Scientist: The target is the RCK C-terminal domain of BPP1579, an uncharacterized transporter from Bordetella parapertussis.

Target sequence: PNVDDAGLTAFHPFDLRAYRVENPESIGKTVQQFRTRFPQYQVVNVERGDQLLGPSAETVLQQGDVVALGGRLEEMTANMGMLGPE

Starting nanobody, numbered sequentially: QVQLQESGGGLVQAGGSLRLSCTTSGFTSIIYAASWFRQAPGEEREFVGAILNGFDITDYADSVKGRFTISRDNAKNTFYLQMNSLKTEDTAVYYCAAVEVRIIRGPRIKLTDYWGQGTQVTVSS

This is the structural model for those sequences.
Amino acid sequence: PNVDDAGLTAFHPFDLRAYRVENPESIGKTVQQFRTRFPQYQVVNVERGDQLLGPSAETVLQQGDVVALGGRLEEMTANMGMLGPE
Amino acid sequence: QVQLQESGGGLVQAGGSLRLSCTTSGFTSIIYAASWFRQAPGEEREFVGAILNGFDITDYADSVKGRFTISRDNAKNTFYLQMNSLKTEDTAVYYCAAVEVRIIRGPRIKLTDYWGQGTQVTVSS
Repeated sequence: PNVDDAGLTAFHPFDLRAYRVENPESIGKTVQQFRTRFPQYQVVNVERGDQLLGPSAETVLQQGDVVALGGRLEEMTANMGMLGPE
Repeated sequence: QVQLQESGGGLVQAGGSLRLSCTTSGFTSIIYAASWFRQAPGEEREFVGAILNGFDITDYADSVKGRFTISRDNAKNTFYLQMNSLKTEDTAVYYCAAVEVRIIRGPRIKLTDYWGQGTQVTVSS
């Protein structure tokens, strides 16, 4: 959700979205392998259950993980299913 | 408790340079982006520039492109605004801001903006 204090926000002109990892092609891949495949996105964080795993390159994505991805606004609408549903 | 503290403001002659600092503390999650805004008397707060943490991606307002540069020093938990070729219209209170991101249950995220208290920059002719 946007945080609006007098209509300003610190994350203009970027976007950030979260995805649950359900795509079999992403399960078992590391964050580094994801970065190599999709260099236009920044992995900001990975959450597993209630744990924040961070964006470490060695982290292996598992089904049910929630990945926060950042990037320029126009890039965030491409490849909507690369990890799973929003 | 999260804090952003600006420093480095002051009086400078037109054409001069000044570097502002924003020291961060108390964040328990990832800072997604850091930015600078400014507000002159009688004006609305204006975006100056931003940096996406973890990328070498910056964006700047047209009025400052080529003159201002944002950078970050992770060892000092500080980000900077280098201001060169200053003009009298750059006179303002400069605020740093940061967006903290936290993933909450399911594919939801929580964004929280944090703001510093500001530092005065005055550019004399």

Colleague: All the structures and binding effects we discuss are computed predictions, not laboratory measurements.

Scientist: What happens with I30V, N53L and P107L, one edit in each of the binder's CDR loops?

Colleague: The modelled interaction stays about the same. Neither this mutant nor the starting design docks convincingly, so there are no contacts to compare. The start remains the current lead.

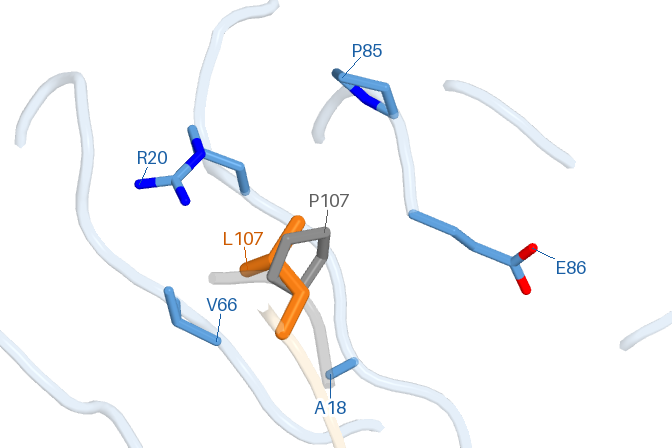
P107L, with the old side chain gray, the new one orange, and target Ala18, Arg20, Val66, Pro85 and Glu86 blue. Dashes in these pictures mark polar contacts in a single prediction; a bond that most other predictions lack is treated as absent in the text.

Scientist: And I30V alone?

Colleague: Again the modelled interaction is essentially unchanged. Shortening this CDR1 side chain leaves the binder's placement uncertain, and the edit is dropped.

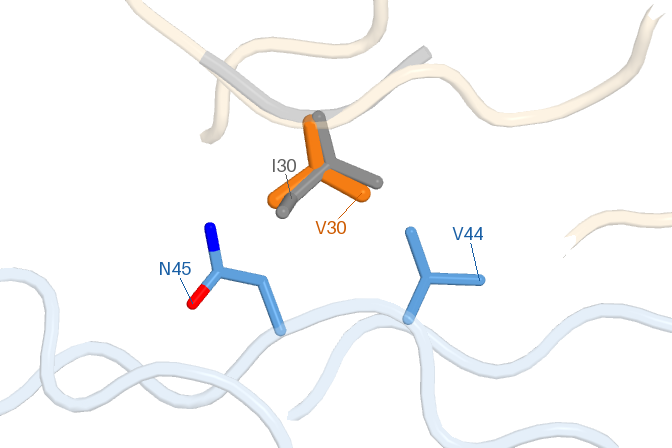
I30V with target Val44 and Asn45.

Scientist: What about G54I, in CDR2?

Colleague: The modelled interaction gets stronger, making this mutant the current lead. A credible pose appears, with binder Ile54 against Val44 on a target strand. Glycine has no side chain, so the added hydrophobic surface plausibly provides an anchor.

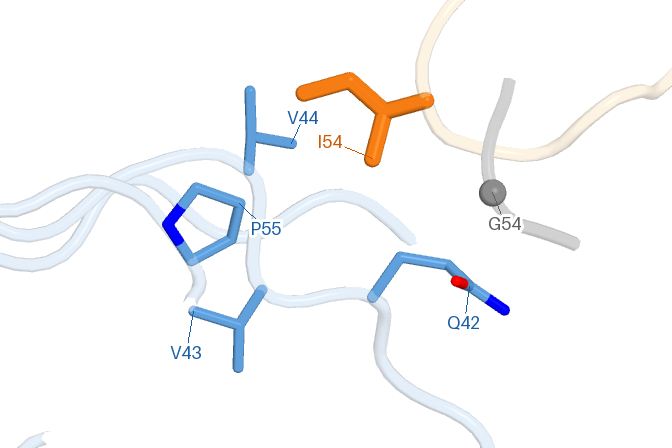
G54I with target Gln42, Val43, Val44 and Pro55.

Scientist: How does T28Y in CDR1 fare?

Colleague: It makes little difference to the modelled interaction and is not kept. Threonine and tyrosine both just graze target Leu52. Elsewhere, gains and losses may cancel: binder Ser29, for example, gains a hydrogen bond to target Asn45, while binder Ile30 loses its packing there.

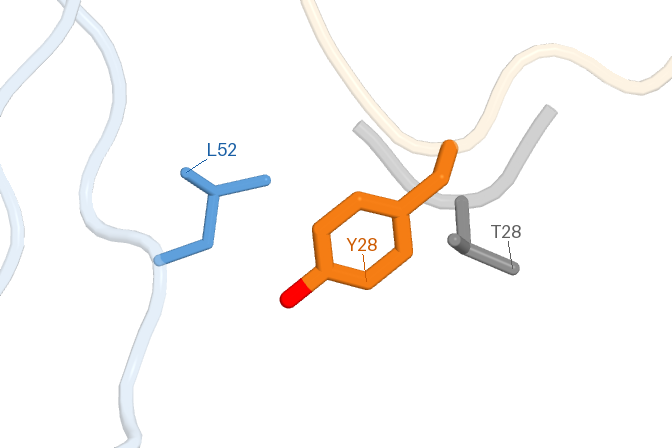
T28Y with target Leu52.

Scientist: And F55L in CDR2?

Colleague: The modelled interaction gets weaker. Binder Phe55 rests against target Gln42, whereas the leucine mutant cannot be placed reliably. The flat ring probably supplies packing that leucine cannot, and phenylalanine stays.

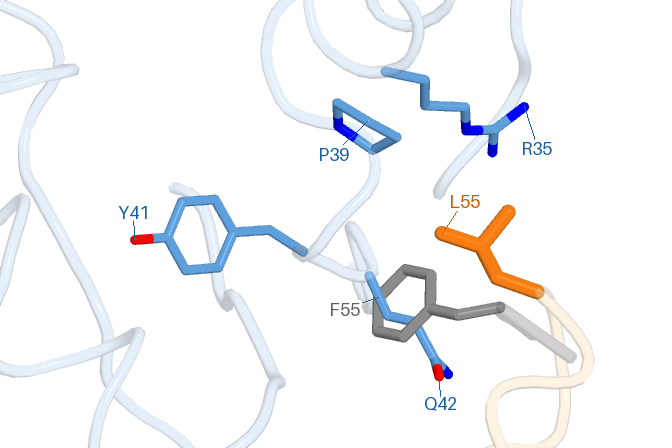
F55L, with the old binder laid onto the new pose, and target Arg35, Pro39, Tyr41 and Gln42.

Scientist: What do I30V, V101L and P107L do together?

Colleague: They strengthen the modelled interaction, and all enter the current lead. Binder Val30 keeps isoleucine's contact with target Asn45. In CDR3, Val101 only brushes target Val44, while Leu101 packs against it and target Leu16. Binder Leu107 keeps proline's contacts with target Ala18 and Val66 and adds Arg20 and Glu86. The leucines may cover these strands more fully, though no edit can be credited separately.

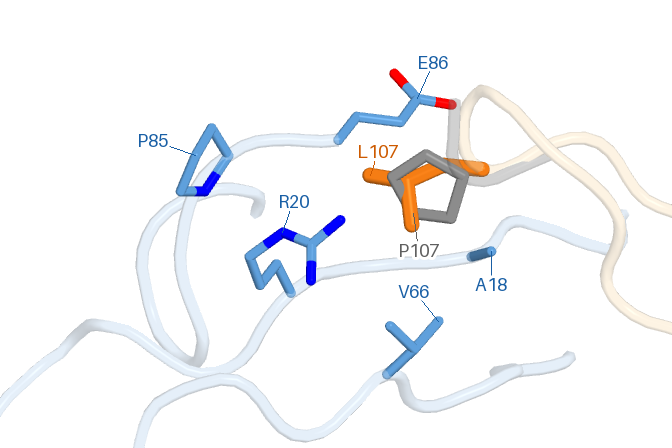
P107L with target Ala18, Arg20, Val66, Pro85 and Glu86.

Scientist: What about A50L in CDR2?

Colleague: The modelled interaction holds level, so alanine stays. Both side chains lie against target Phe11, and the extra bulk finds no new partner. Elsewhere some packing changes, and binder Glu44 comes near the similarly charged target Asp4.

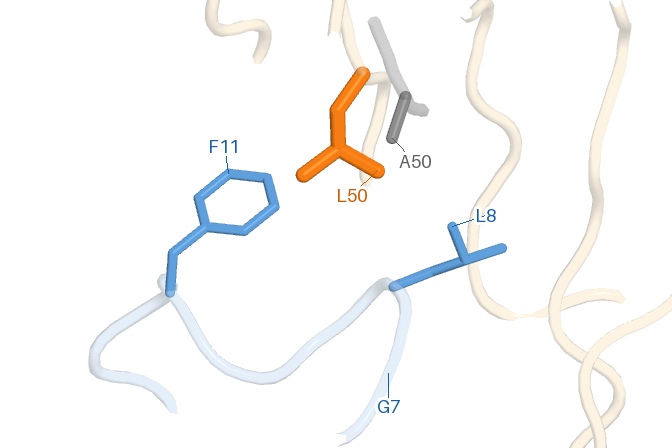
A50L with target Gly7, Leu8 and Phe11.

Scientist: And I57S, in the same loop?

Colleague: This gives a stronger modelled interaction and becomes the current lead. Binder Ile57 hardly reaches target Phe11, whereas Ser57 sits against target Phe14. A smaller residue may fit better beside that ring, although binder Tyr32 loses its contact with target Val44.

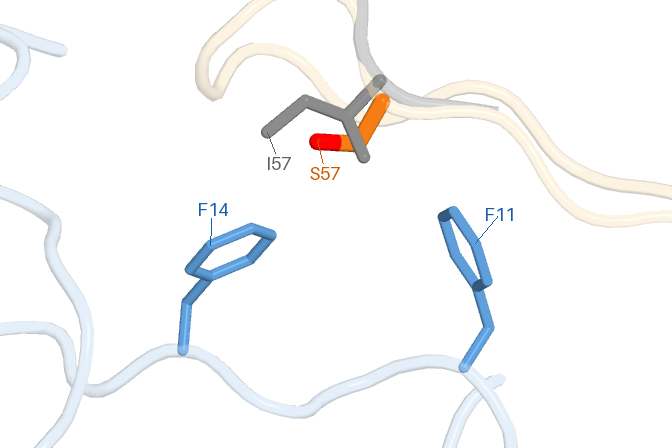
I57S with target Phe11 and Phe14.

Scientist: What comes of A34S with D113Q?

Colleague: The modelled interaction gets slightly stronger, and both carry forward. Binder position 34 in CDR1 has no lasting contact either way. In CDR3, Asp113 lies near target Asp5, another negative charge, while neutral Gln113 packs against target Leu8. Relief of repulsion is a reasonable explanation, but neither edit is tested alone.

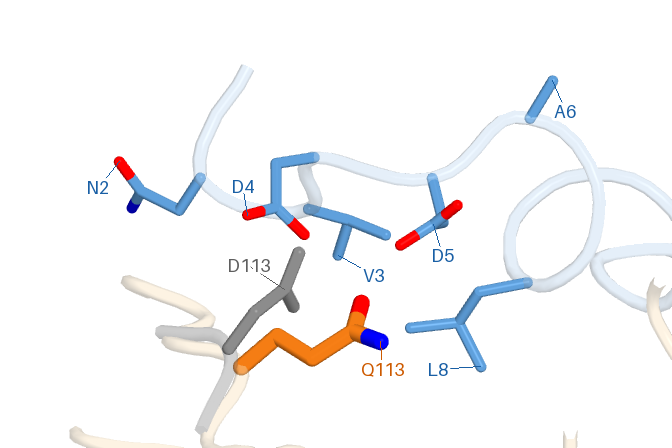
D113Q with target Asn2, Val3, Asp4, Asp5, Ala6 and Leu8.

Scientist: How about T28Y, A33V and R105P?

Colleague: A slightly stronger modelled interaction makes this the current lead. Binder position 28 still only skims target Leu52, Val33 gains a faint touch on target Ala10, and binder position 105 has no steady partner before or after. These contacts do not really explain the gain.

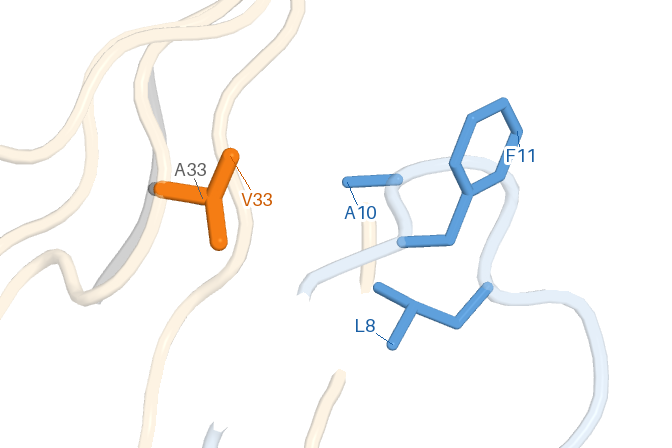
A33V with target Leu8, Ala10 and Phe11.

Scientist: What does D56G in CDR2 do?

Colleague: It leaves the modelled interaction much as it is, so aspartate stays. Neither residue engages the target consistently. New contacts from binder Phe47 to target Phe11 and binder Phe55 to target Gly71 bring no evident benefit.

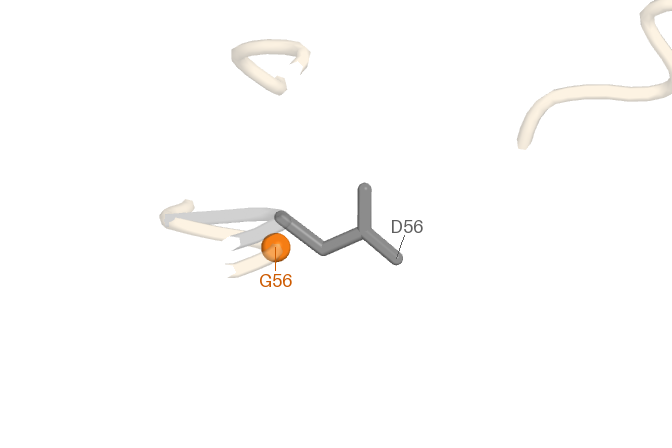
D56G, with no target residue close enough to draw.

Scientist: And R108V with Q113T, both in CDR3?

Colleague: The modelled interaction weakens, and neither is kept. Binder Arg108 lightly touches target Pro1 and Asn2, while valine finds no steady contact. In the current lead, Gln113 now hydrogen-bonds to the backbone and side chain of target Thr9; the shorter threonine rests against target Ala6 instead. The pose shifts, and binder Leu52 and Ile54 come off target Phe14. The lost hydrogen bonds may contribute, but either edit could be responsible.

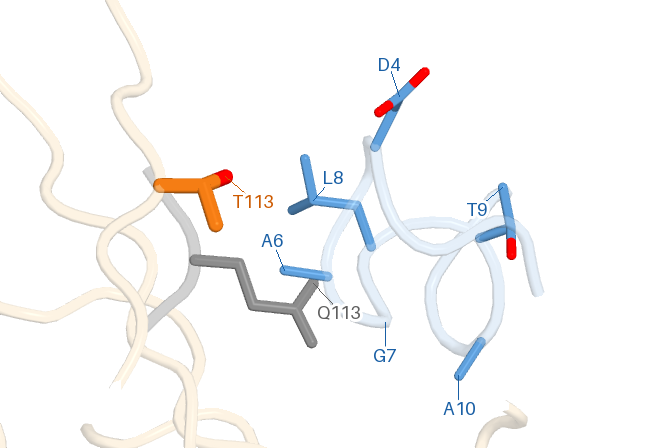
Q113T with target Asp4, Ala6, Gly7, Leu8, Thr9 and Ala10.

Scientist: What happens with S29L, Y32W and L111P?

Colleague: The modelled interaction gets far weaker, and no reliable pose remains. In the current lead, which stands, Ser29 only grazes the target, and Tyr32 packs against target His12 and Leu16. Binder Leu111 contacts target Val3, Asp5 and Leu16 and shares a backbone hydrogen bond with target Asp4. Proline restricts the backbone and lacks an amide hydrogen, so it could disrupt that pairing, while tryptophan might crowd its site. Their effects cannot be separated here.

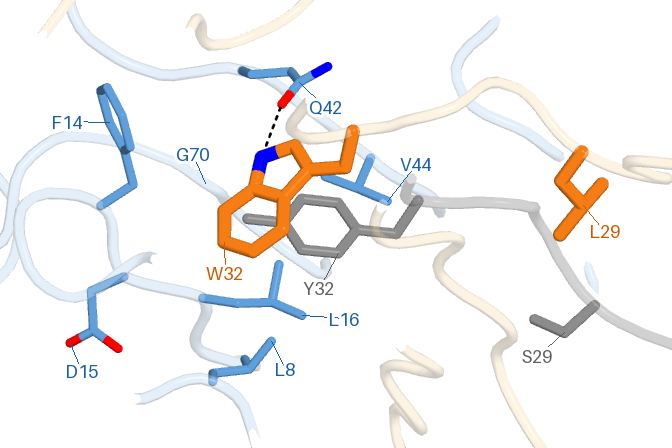
Y32W and S29L with target Leu8, Phe14, Asp15, Leu16, Gln42, Val44 and Gly70.

Scientist: What about N53S in CDR2?

Colleague: There is no appreciable change in the modelled interaction, and asparagine stays. It brushes target Val44, while serine brushes both Val44 and Gln42, suggesting a peripheral position.

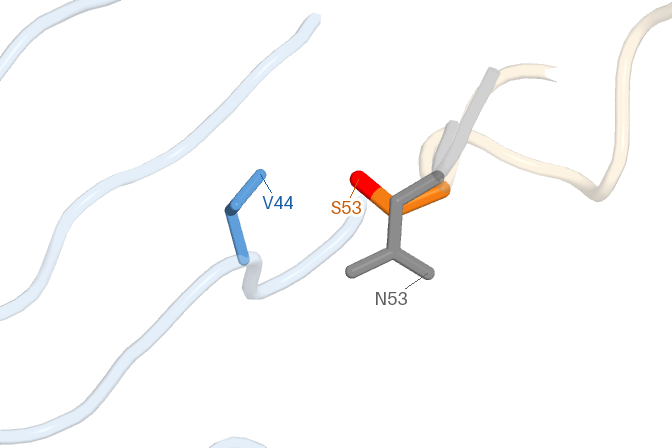
N53S with target Val44.

Scientist: And N53V, I54Y and D59F, all in CDR2?

Colleague: The modelled interaction comes out about even, so the current lead holds. Binder Val53 loses asparagine's faint contact. Binder Tyr54 trades isoleucine's partners, target Phe14, Gln42 and Gly70, for Val44 and Pro55. Binder Phe59 packs against target Phe11 and Pro13, where aspartate only skims Phe11. Those gains may be offset by losses, including that of binder Ser57's contact with target Phe14.

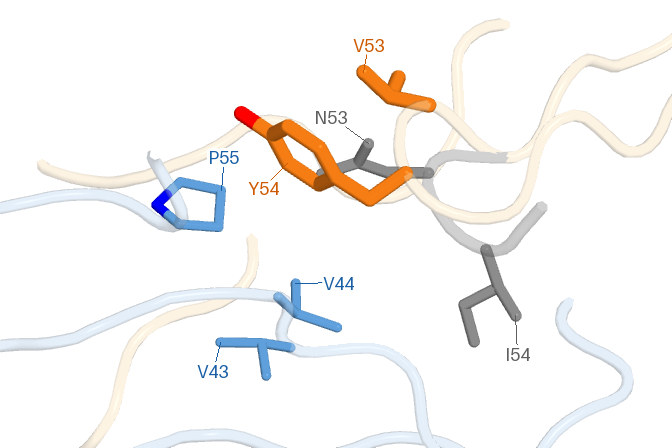
I54Y and N53V, with the old binder laid onto the new pose, and target Val43, Val44 and Pro55.

Scientist: Which design is best overall?

Colleague: The one carrying T28Y, I30V, A33V, A34S, G54I, I57S, V101L, R105P, P107L and D113Q. Its modelled interaction is far stronger than the starting design's, with moderate confidence in the interface.

Final sequence: QVQLQESGGGLVQAGGSLRLSCTTSGFYSVIYVSSWFRQAPGEEREFVGAILNIFDSTDYADSVKGRFTISRDNAKNTFYLQMNSLKTEDTAVYYCAAVELRIIPGLRIKLTQYWGQGTQVTVSS

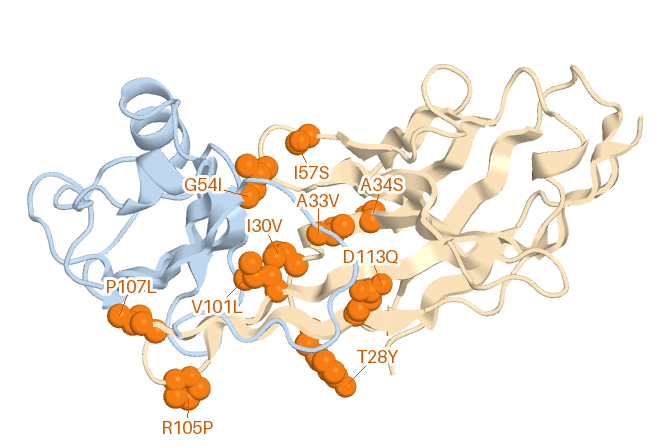
The final complex, with the target pale blue, the binder pale orange, and side chains that differ from the start as orange spheres.

Scientist: So what does this target want from a binder?

Colleague: The predictions favor mostly hydrophobic coverage of its strands. In CDR2, that means Leu52, Ile54, aromatic Phe55 and small Ser57 around target Phe14. In CDR1, Val30 meets target Asn45, and Tyr32 meets target His12 and Leu16. In CDR3, aliphatic Leu101, Ile103 and Leu107 between them cover target Leu16, Ala18, Val66 and Ala68.

Along the target's acidic N-terminal loop, they favor backbone hydrogen bonds from binder Ile109 and Leu111, and a neutral polar side chain at binder position 113 that reaches target Thr9.

In the binder, they argue against glycine at 54, leucine at 55 and isoleucine at 57. With less certainty, since those edits come in groups, they also discourage aspartate or threonine at 113 and proline at 111. Extra bulk that finds no new partner, as at binder position 50, brings no predicted gain.